# Editing a nanobody against a RelE/ParE family toxin

The target is a type II toxin-antitoxin system RelE/ParE family toxin from the Terrabacteria group.

Target sequence: MSAWRIKVSHEATSALRRLDRNTQERMKKAIDRLGLDPSPGPGKDIRPVHGVEGLLRLRVGDWRILFTLNKLDREVFILAVRPRGQAYRNT

Starting nanobody, numbered sequentially rather than by an antibody scheme: QVQLVESGGGLVQAGGTLKLSCAASGSISSFFYMAWYRQAPGKQRELVASIFENGYTSYADSVKGRFTISKDNAENTLYLRMNSLKPEDTAVYYCKAARFSGDLIAAYWGQGTQVTVSS

Co-folded model of the target and the binder:
Amino acid sequence: MSAWRIKVSHEATSALRRLDRNTQERMKKAIDRLGLDPSPGPGKDIRPVHGVEGLLRLRVGDWRILFTLNKLDREVFILAVRPRGQAYRNT
Amino acid sequence: QVQLVESGGGLVQAGGTLKLSCAASGSISSFFYMAWYRQAPGKQRELVASIFENGYTSYADSVKGRFTISKDNAENTLYLRMNSLKPEDTAVYYCKAARFSGDLIAAYWGQGTQVTVSS
Repeated sequence: MSAWRIKVSHEATSALRRLDRNTQERMKKAIDRLGLDPSPGPGKDIRPVHGVEGLLRLRVGDWRILFTLNKLDREVFILAVRPRGQAYRNT
Repeated sequence: QVQLVESGGGLVQAGGTLKLSCAASGSISSFFYMAWYRQAPGKQRELVASIFENGYTSYADSVKGRFTISKDNAENTLYLRMNSLKPEDTAVYYCKAARFSGDLIAAYWGQGTQVTVSS
């Protein structure tokens, strides 16, 4: 199985740069591991995000990496790096 | 608040084509996710197609190869082109969008547009 290609949004890149060095290094290592197997599963820190189909989150300490997958192109797109907590709201 | 308004539904013969539009009151470039859902009478609302901000699309198996989701940021509009329509595609079609609002994800739905496919 070939590794997944990782792409990072401008917003996520900026968020990563604002983190302290140690946290930044942990987040980058976690993102690299996503390239090996980004699928959710038992015992993984990867969960679907309620309310947005196809959106996944990876927990890294007090932070969450939000990402989506293109299975056809085997690509992981990192949408955001955010602190914990999110809510789904209808209009 | 964002308003989403669907249009383009109607009555069409099996095998026909329709193009649905979803106009947003604000810039759609602020949404990281947009999608079409549908709900037939007596059934649960189901995802039909979705598109993420980077252009990634996904389709329900029942519509793959027949439907195409797209968006036009300049026109603030999401589209669904439906080819080779079947009676099973009869449903109310809803537009959905999601964006970040502070630390939260805010999602918005349109009111829906009826698609009826006659045999």

All structures and binding effects here come from computation, not from measurement.

## 1. Mutant Glu53Asp

Does Glu53Asp, in the binder's CDR2, do anything to binding at all?

Prediction: Yes, it greatly weakens computed binding, and the starting design remains the baseline. Binder Glu53 rests against target Phe77 and Leu79, whereas the mutant has no reliable bound structure. Aspartate keeps the charge but is one carbon shorter, which suggests that reach matters here.

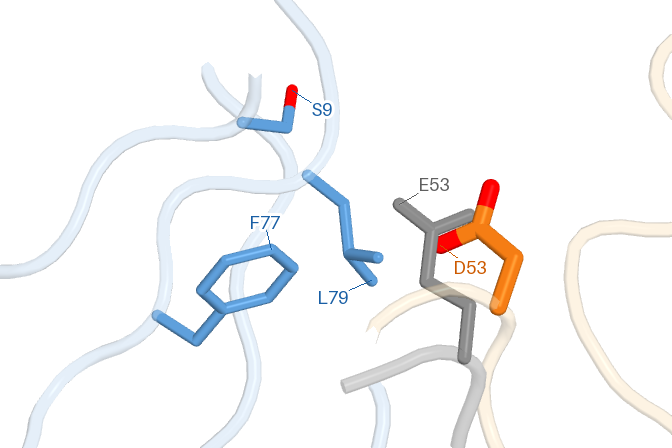
Glu53Asp, with the old side chain in gray, the new one in orange, and target Ser9, Phe77 and Leu79 in blue. These views use one predicted model apiece and draw its polar contacts as dashes; the text follows the consensus of the predictions, so the two can differ.

## 2. Mutant Phe52Leu, Asn54Asp, Tyr56Phe, Phe100Pro

Do Phe52Leu, Asn54Asp and Tyr56Phe in CDR2, with Phe100Pro in CDR3, reduce the binder's affinity?

Prediction: Yes, modelled affinity falls sharply, and the edits are dropped. In the baseline, the three CDR2 residues cover a patch including target Leu55, Thr68, Phe77 and Leu79, while binder Phe100 meets target Leu66, Ala80 and Arg82. The mutant cannot be placed with confidence. Losing two aromatic rings may be costly, but no edit can be blamed individually.

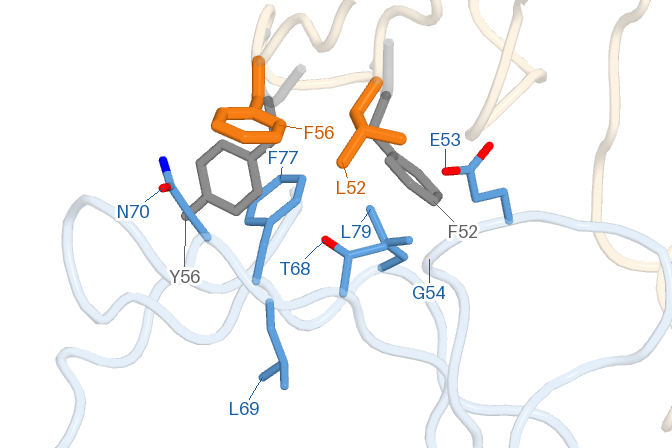
Tyr56Phe and Phe52Leu near target Thr68, Asn70, Phe77 and Leu79.

## 3. Mutant Tyr56Met

Does Tyr56Met, in CDR2, leave the binder's affinity intact?

Prediction: Yes, expected affinity is about the same, and the baseline stands. Methionine keeps tyrosine's contacts with target Thr68, Leu69 and Asn70, but gives up Phe77 and a hydrogen bond to Glu75. Binder Phe52 also loses touch with target Gly54. The tyrosine's ring and hydroxyl appear dispensable.

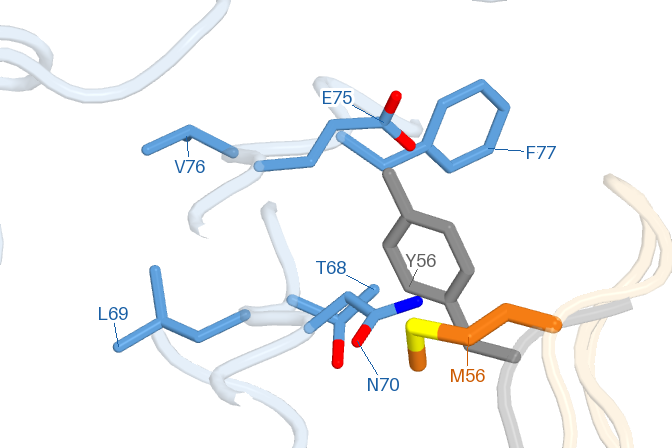
Tyr56Met beside target Thr68, Leu69, Asn70, Glu75 and Phe77.

## 4. Mutant Phe52Tyr

Does Phe52Tyr, in CDR2, have any effect on binding?

Prediction: Yes, it strengthens modelled binding, and Tyr52 joins the baseline. Phenylalanine lies against target Gly54, Leu55, Thr68 and Leu79. Tyrosine still meets Thr68 and Leu79, and adds hydrogen bonds to the backbone of target Glu53 and Leu55. The gain probably comes from the hydroxyl finding polar partners at the edge of a hydrophobic patch.

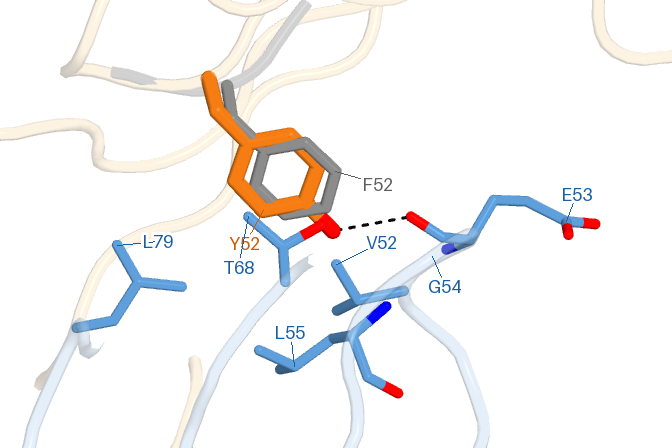
Phe52Tyr among target Glu53, Gly54, Leu55, Thr68 and Leu79.

## 5. Mutant Tyr56Leu, Asp103Asn

Do Tyr56Leu in CDR2 and Asp103Asn in CDR3 reduce affinity for the target?

Prediction: No, they raise computed affinity, and both are carried forward. Binder Tyr56 touches target Thr68, Leu69 and Asn70, while leucine reaches only Asn70. Binder Asp103 merely grazes target Gln86 and Ala87 in this baseline, while the uncharged asparagine makes a backbone hydrogen bond with Gln86. Binder Phe100 also gains target Leu79. This mutant alone cannot divide the credit.

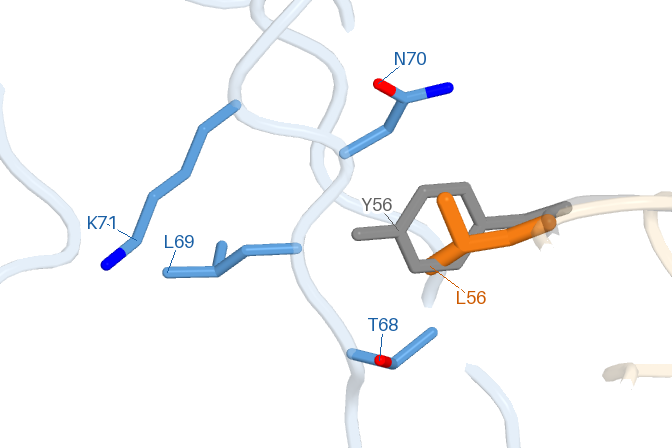
Tyr56Leu beside target Thr68, Leu69 and Asn70.

## 6. Mutant Tyr33Val

Does Tyr33Val, in CDR1, leave affinity intact?

Prediction: No, modelled affinity drops, so Tyr33 stays. The tyrosine sits against target Val52, which the new valine hardly reaches. A short, branched side chain seems unable to replace the ring's broad surface.

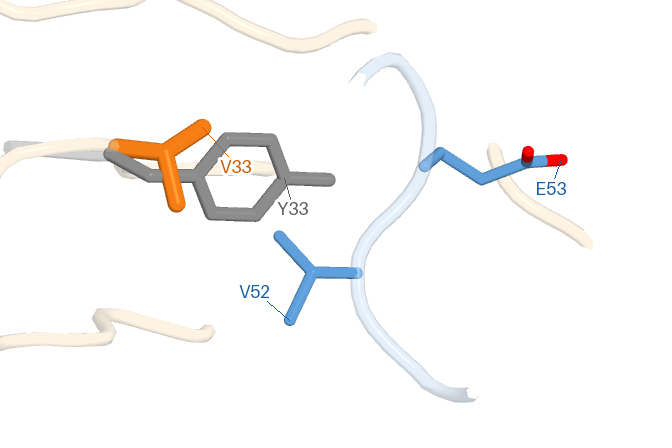
Tyr33Val near target Val52 and Glu53.

## 7. Mutant Tyr33His, Phe100Ser, Gly102Ser, Leu104Trp

Do Tyr33His in CDR1 and Phe100Ser, Gly102Ser and Leu104Trp in CDR3 change binding at all?

Prediction: Yes, computed binding is far weaker, and none is kept. In the baseline, Tyr33 meets target Val52, Gly102 makes a backbone hydrogen bond with target Arg82, and Leu104 touches target Ala87. Binder Phe100 nestles among target Glu11, Leu66, Leu79, Ala80 and Arg82. No dependable complex emerges for the mutant. Small, polar serine plausibly leaves the Phe100 site unfilled, though the other edits may contribute.

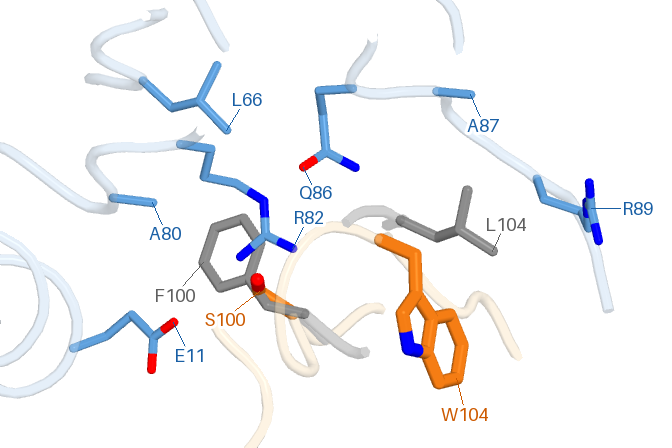
Phe100Ser and Leu104Trp, laid onto the baseline's pose, near target Leu66, Ala80, Arg82 and Ala87.

## 8. Mutant Ala107Val

Does Ala107Val, in CDR3, lower the binder's affinity?

Prediction: No, expected affinity stays much as it is, and the edit is not adopted. Valine loses alanine's contact with target Tyr88 but preserves the backbone pairing with Arg89 and Thr91, which needs no side-chain atoms. Binder Asn103 gains a contact with target Pro83, perhaps offsetting the loss.

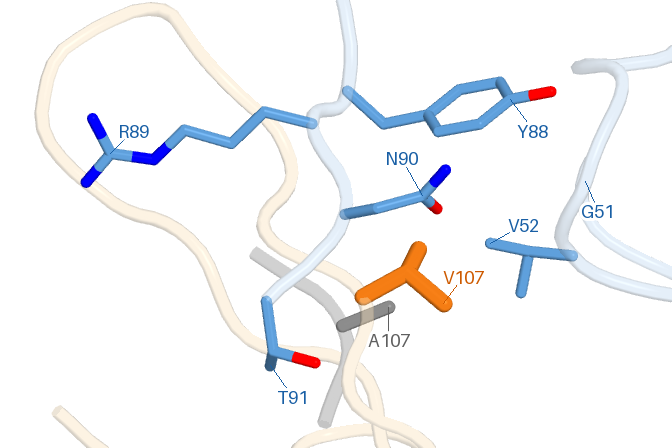
Ala107Val beside target Tyr88, Arg89 and Thr91.

## 9. Mutant Leu56Met, Leu104Asp

Does affinity survive Leu56Met in CDR2 together with Leu104Asp in CDR3?

Prediction: Yes, modelled affinity is essentially intact, and the baseline is unchanged. Methionine extends leucine's contact with target Asn70 to Thr68 and Leu69. Aspartate gives up target Ala87 and only brushes Arg82, while binder Asn103 and Ile105 lose contacts along target Gln86 to Tyr88. The changes may cancel, or each may matter little.

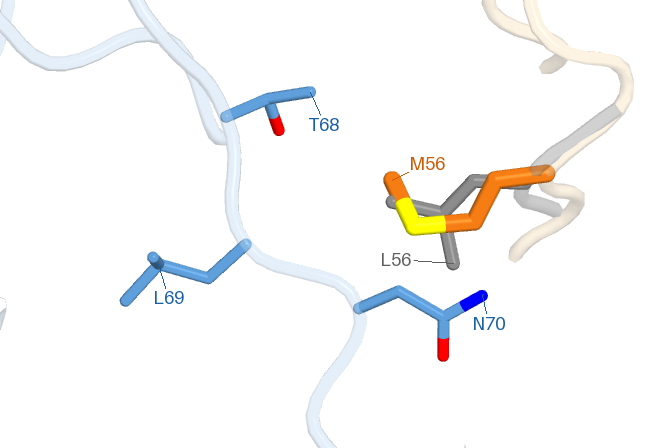
Leu56Met against target Thr68, Leu69 and Asn70.

## 10. Mutant Tyr52Trp, Ser101Glu

Do Tyr52Trp in CDR2 and Ser101Glu in CDR3 do anything to binding?

Prediction: Not really, the pair is computed to be neutral and is set aside. Tryptophan lacks tyrosine's hydrogen bonds to the target backbone but covers target Gly54, Leu55, Thr68 and Leu79, so its larger ring may compensate. Binder position 101 makes no lasting contact either way, and Phe100 loses target Leu79.

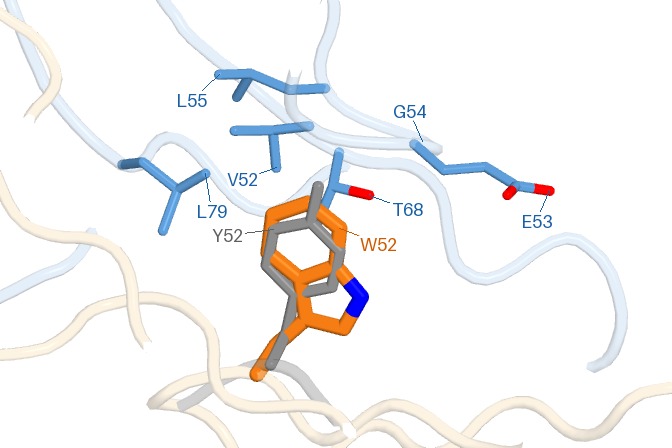
Tyr52Trp among target Gly54, Leu55, Thr68 and Leu79.

## 11. Mutant Asn103Asp

Does Asn103Asp, restoring the original CDR3 residue, reduce affinity?

Prediction: No, modelled affinity hardly moves, and Asn103 stays. A backbone hydrogen bond with target Gln86 gives way to one with target Arg64. Since either residue serves, the gain in mutant 5 probably owes more to Tyr56Leu, although leucine's own contacts do not show why.

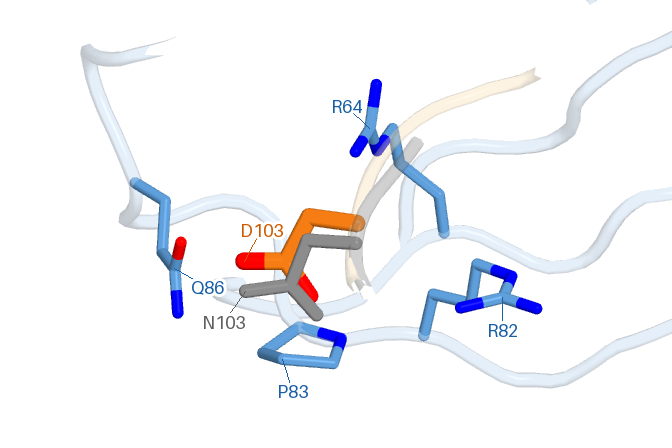
Asn103Asp near target Arg64, Arg82 and Gln86.

## 12. Mutant Ser58Pro

Does Ser58Pro, in CDR2, leave the binder's affinity intact?

Prediction: No, expected affinity declines, and the edit is discarded. Neither residue touches the target consistently, yet binder Phe100 loses target Leu79, and binder Asn103 loses its hydrogen bond with target Gln86. Proline restricts the backbone and may shift the binding loops indirectly.

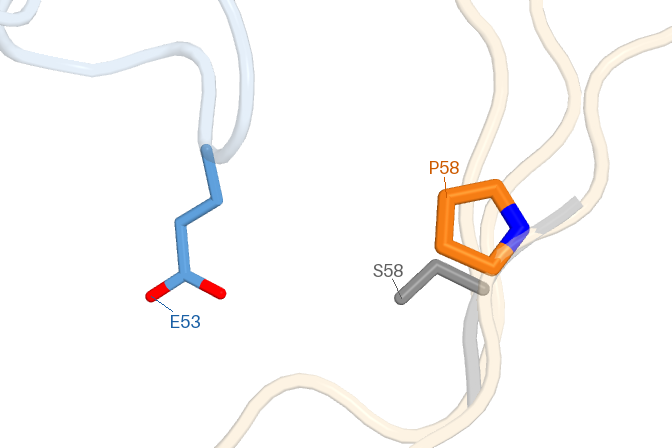
Ser58Pro with target Glu53.

## 13. Mutant Ser58Asp

Does Ser58Asp, at the same CDR2 position, affect binding at all?

Prediction: Yes, it weakens computed binding, so the baseline stands. Contacts do not explain this, since neither residue has a stable one. Repulsion from the negatively charged target Glu53 is one possibility.

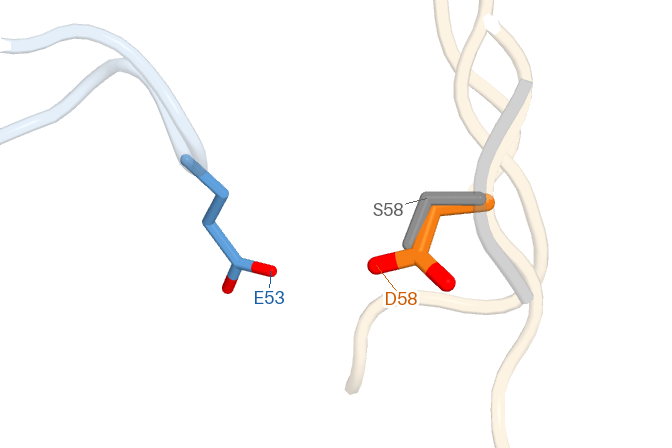
Ser58Asp with target Glu53.

## 14. Mutant Tyr52Gln, Leu104Asn

Do Tyr52Gln in CDR2 and Leu104Asn in CDR3 reduce affinity?

Prediction: Yes, modelled affinity falls steeply, and neither is kept. Glutamine touches and hydrogen-bonds to target Thr68, but loses target Leu79 and the bonds to the Glu53 and Leu55 backbone. Asparagine lets go of target Ala87. Binder Glu53 also loses target Phe77, and neighboring CDR3 contacts rearrange. Because mutant 9 tolerates a polar residue at 104, the missing ring at 52 is the likelier cause.

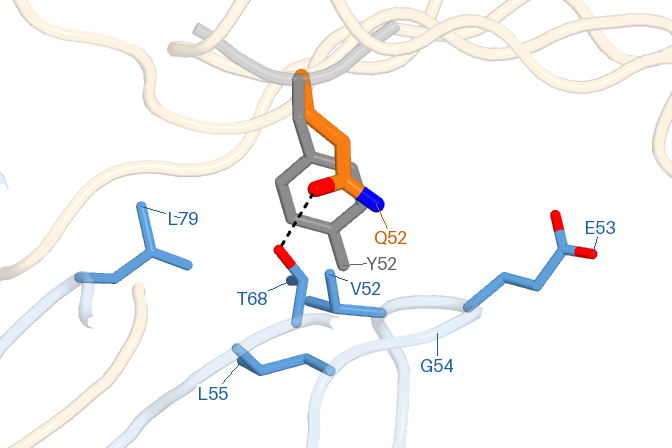
Tyr52Gln among target Glu53, Leu55, Thr68 and Leu79.

## 15. Mutant Phe32Met, Tyr108Phe

Is affinity preserved with Phe32Met in CDR1 and Tyr108Phe in CDR3?

Prediction: No, computed affinity drops a long way, and both are rejected. Binder Phe32 spans target Val52, Leu55 and Leu79, whereas methionine retains only Val52. Binder position 108 loses just a glancing contact with target Thr91. Poorer coverage of the hydrophobic patch seems the main cost, though neither edit is tested alone.

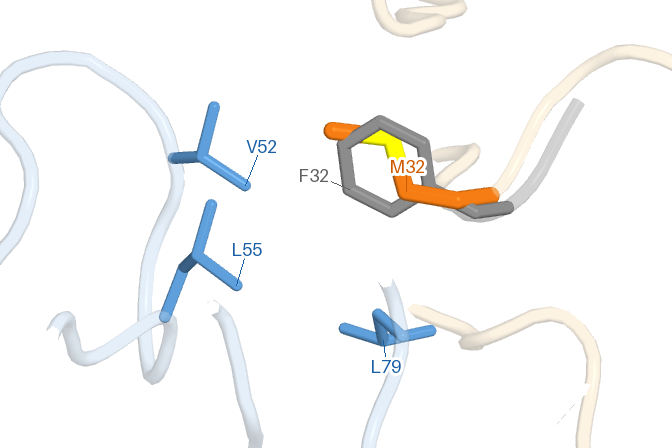
Phe32Met against target Val52, Leu55 and Leu79.

## 16. Mutant Leu56Ile, Ile105Pro

Do Leu56Ile in CDR2 and Ile105Pro in CDR3 make any difference to binding?

Prediction: Yes, modelled binding is much weaker, and the baseline holds. Binder position 56 still touches target Asn70. Binder Ile105 lies against target Gln86 and Tyr88 and pairs with the backbone of Ala87 and Arg89, whereas proline only skims target Val49, Val52 and Leu55. Binder Ala107 also loses target Tyr88 and Arg89. Proline has no backbone NH to donate and may distort this stretch, making it the stronger suspect.

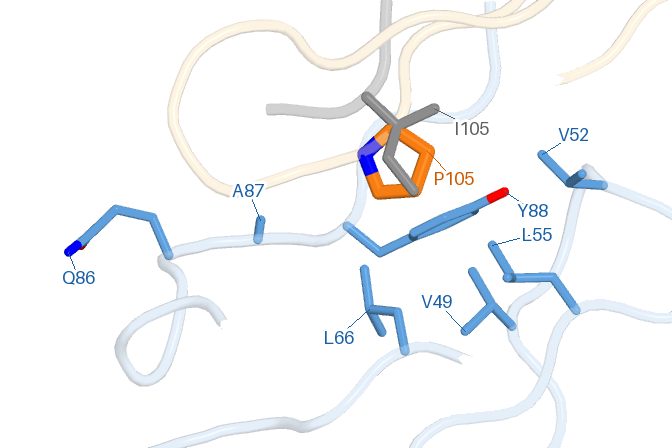
Ile105Pro near target Val49, Val52, Gln86, Ala87 and Tyr88.

## 17. Mutant Tyr52Trp, Ser58Thr, Leu104Asp, Ala107Val

Do Tyr52Trp and Ser58Thr in CDR2, with Leu104Asp and Ala107Val in CDR3, reduce affinity?

Prediction: No, they raise expected affinity, and all four enter the baseline. Binder Trp52 trades tyrosine's hydrogen bonds for packing on target Gly54 and Leu55, keeping Thr68 and Leu79. Binder Thr58, like serine, has no lasting contact, but framework Tyr37 gains a hydrogen bond to target Glu53.

In CDR3, Asp104 only grazes target Ala87 and Tyr88, Val107 only grazes target Gly51 and Val52, and the backbone pairing with the target's tail disappears. The contacts do not clearly explain the gain. Three of the edits appear in earlier neutral mutants and Ser58Thr is never isolated, so the credit belongs to the combination.

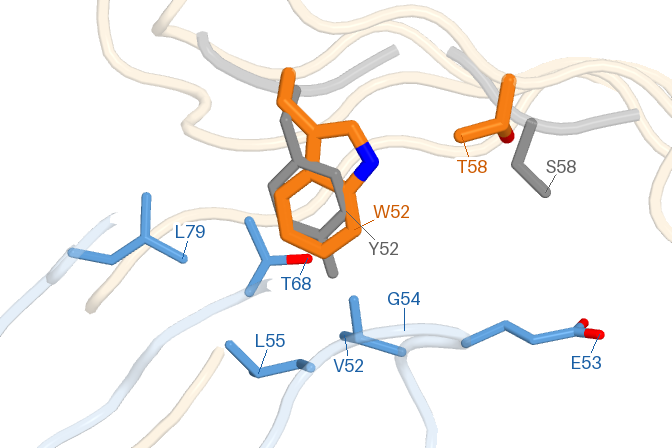
Tyr52Trp and Ser58Thr near target Glu53, Gly54, Leu55, Thr68 and Leu79.

## What this target wants from a binder

Mutant 17 is the best design overall, with a confidently modelled interface and far better predicted binding than the start. It carries Phe52Trp, Tyr56Leu, Ser58Thr, Asp103Asn, Leu104Asp and Ala107Val.

Final sequence: QVQLVESGGGLVQAGGTLKLSCAASGSISSFFYMAWYRQAPGKQRELVASIWENGLTTYADSVKGRFTISKDNAENTLYLRMNSLKPEDTAVYYCKAARFSGNDIAVYWGQGTQVTVSS

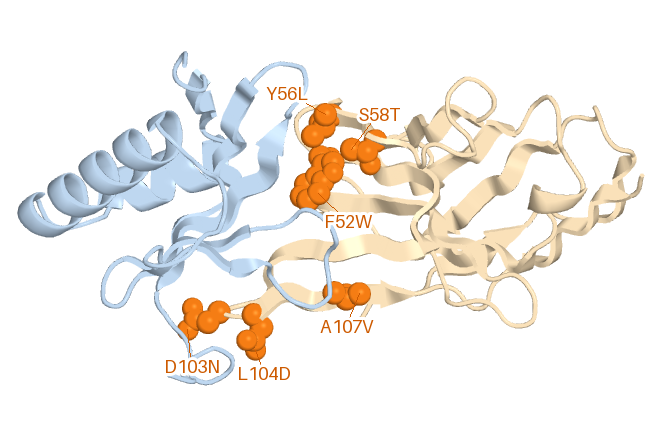
The final complex, with the target in pale blue, the binder in pale orange and the side chains that differ from the start as orange spheres.

The predictions favor aromatic coverage of target Val52, Leu55 and Leu79, supplied by binder Phe32, Tyr33 and a tyrosine or tryptophan at 52. They also favor glutamate's reach at binder 53, toward target Phe77 and Leu79, and keeping Phe100 against target Leu66, Ala80 and Arg82. The evidence for Phe32 and Phe100 comes only from combined edits. Around this core, binder Tyr37, Lys96, Gly102 and Asn103 hydrogen-bond to target Glu53, Gly51, Arg82 and Arg64, respectively.

The binder's periphery is more forgiving, accepting leucine or methionine at 56, asparagine or aspartate at 103, leucine or aspartate at 104, and alanine or valine at 107. Position 58 does best with serine or, in the final combination, threonine. The predictions argue against replacing the core rings with smaller or non-aromatic side chains, placing aspartate at 53 or 58, and introducing proline, which fares worse in every mutant that carries it.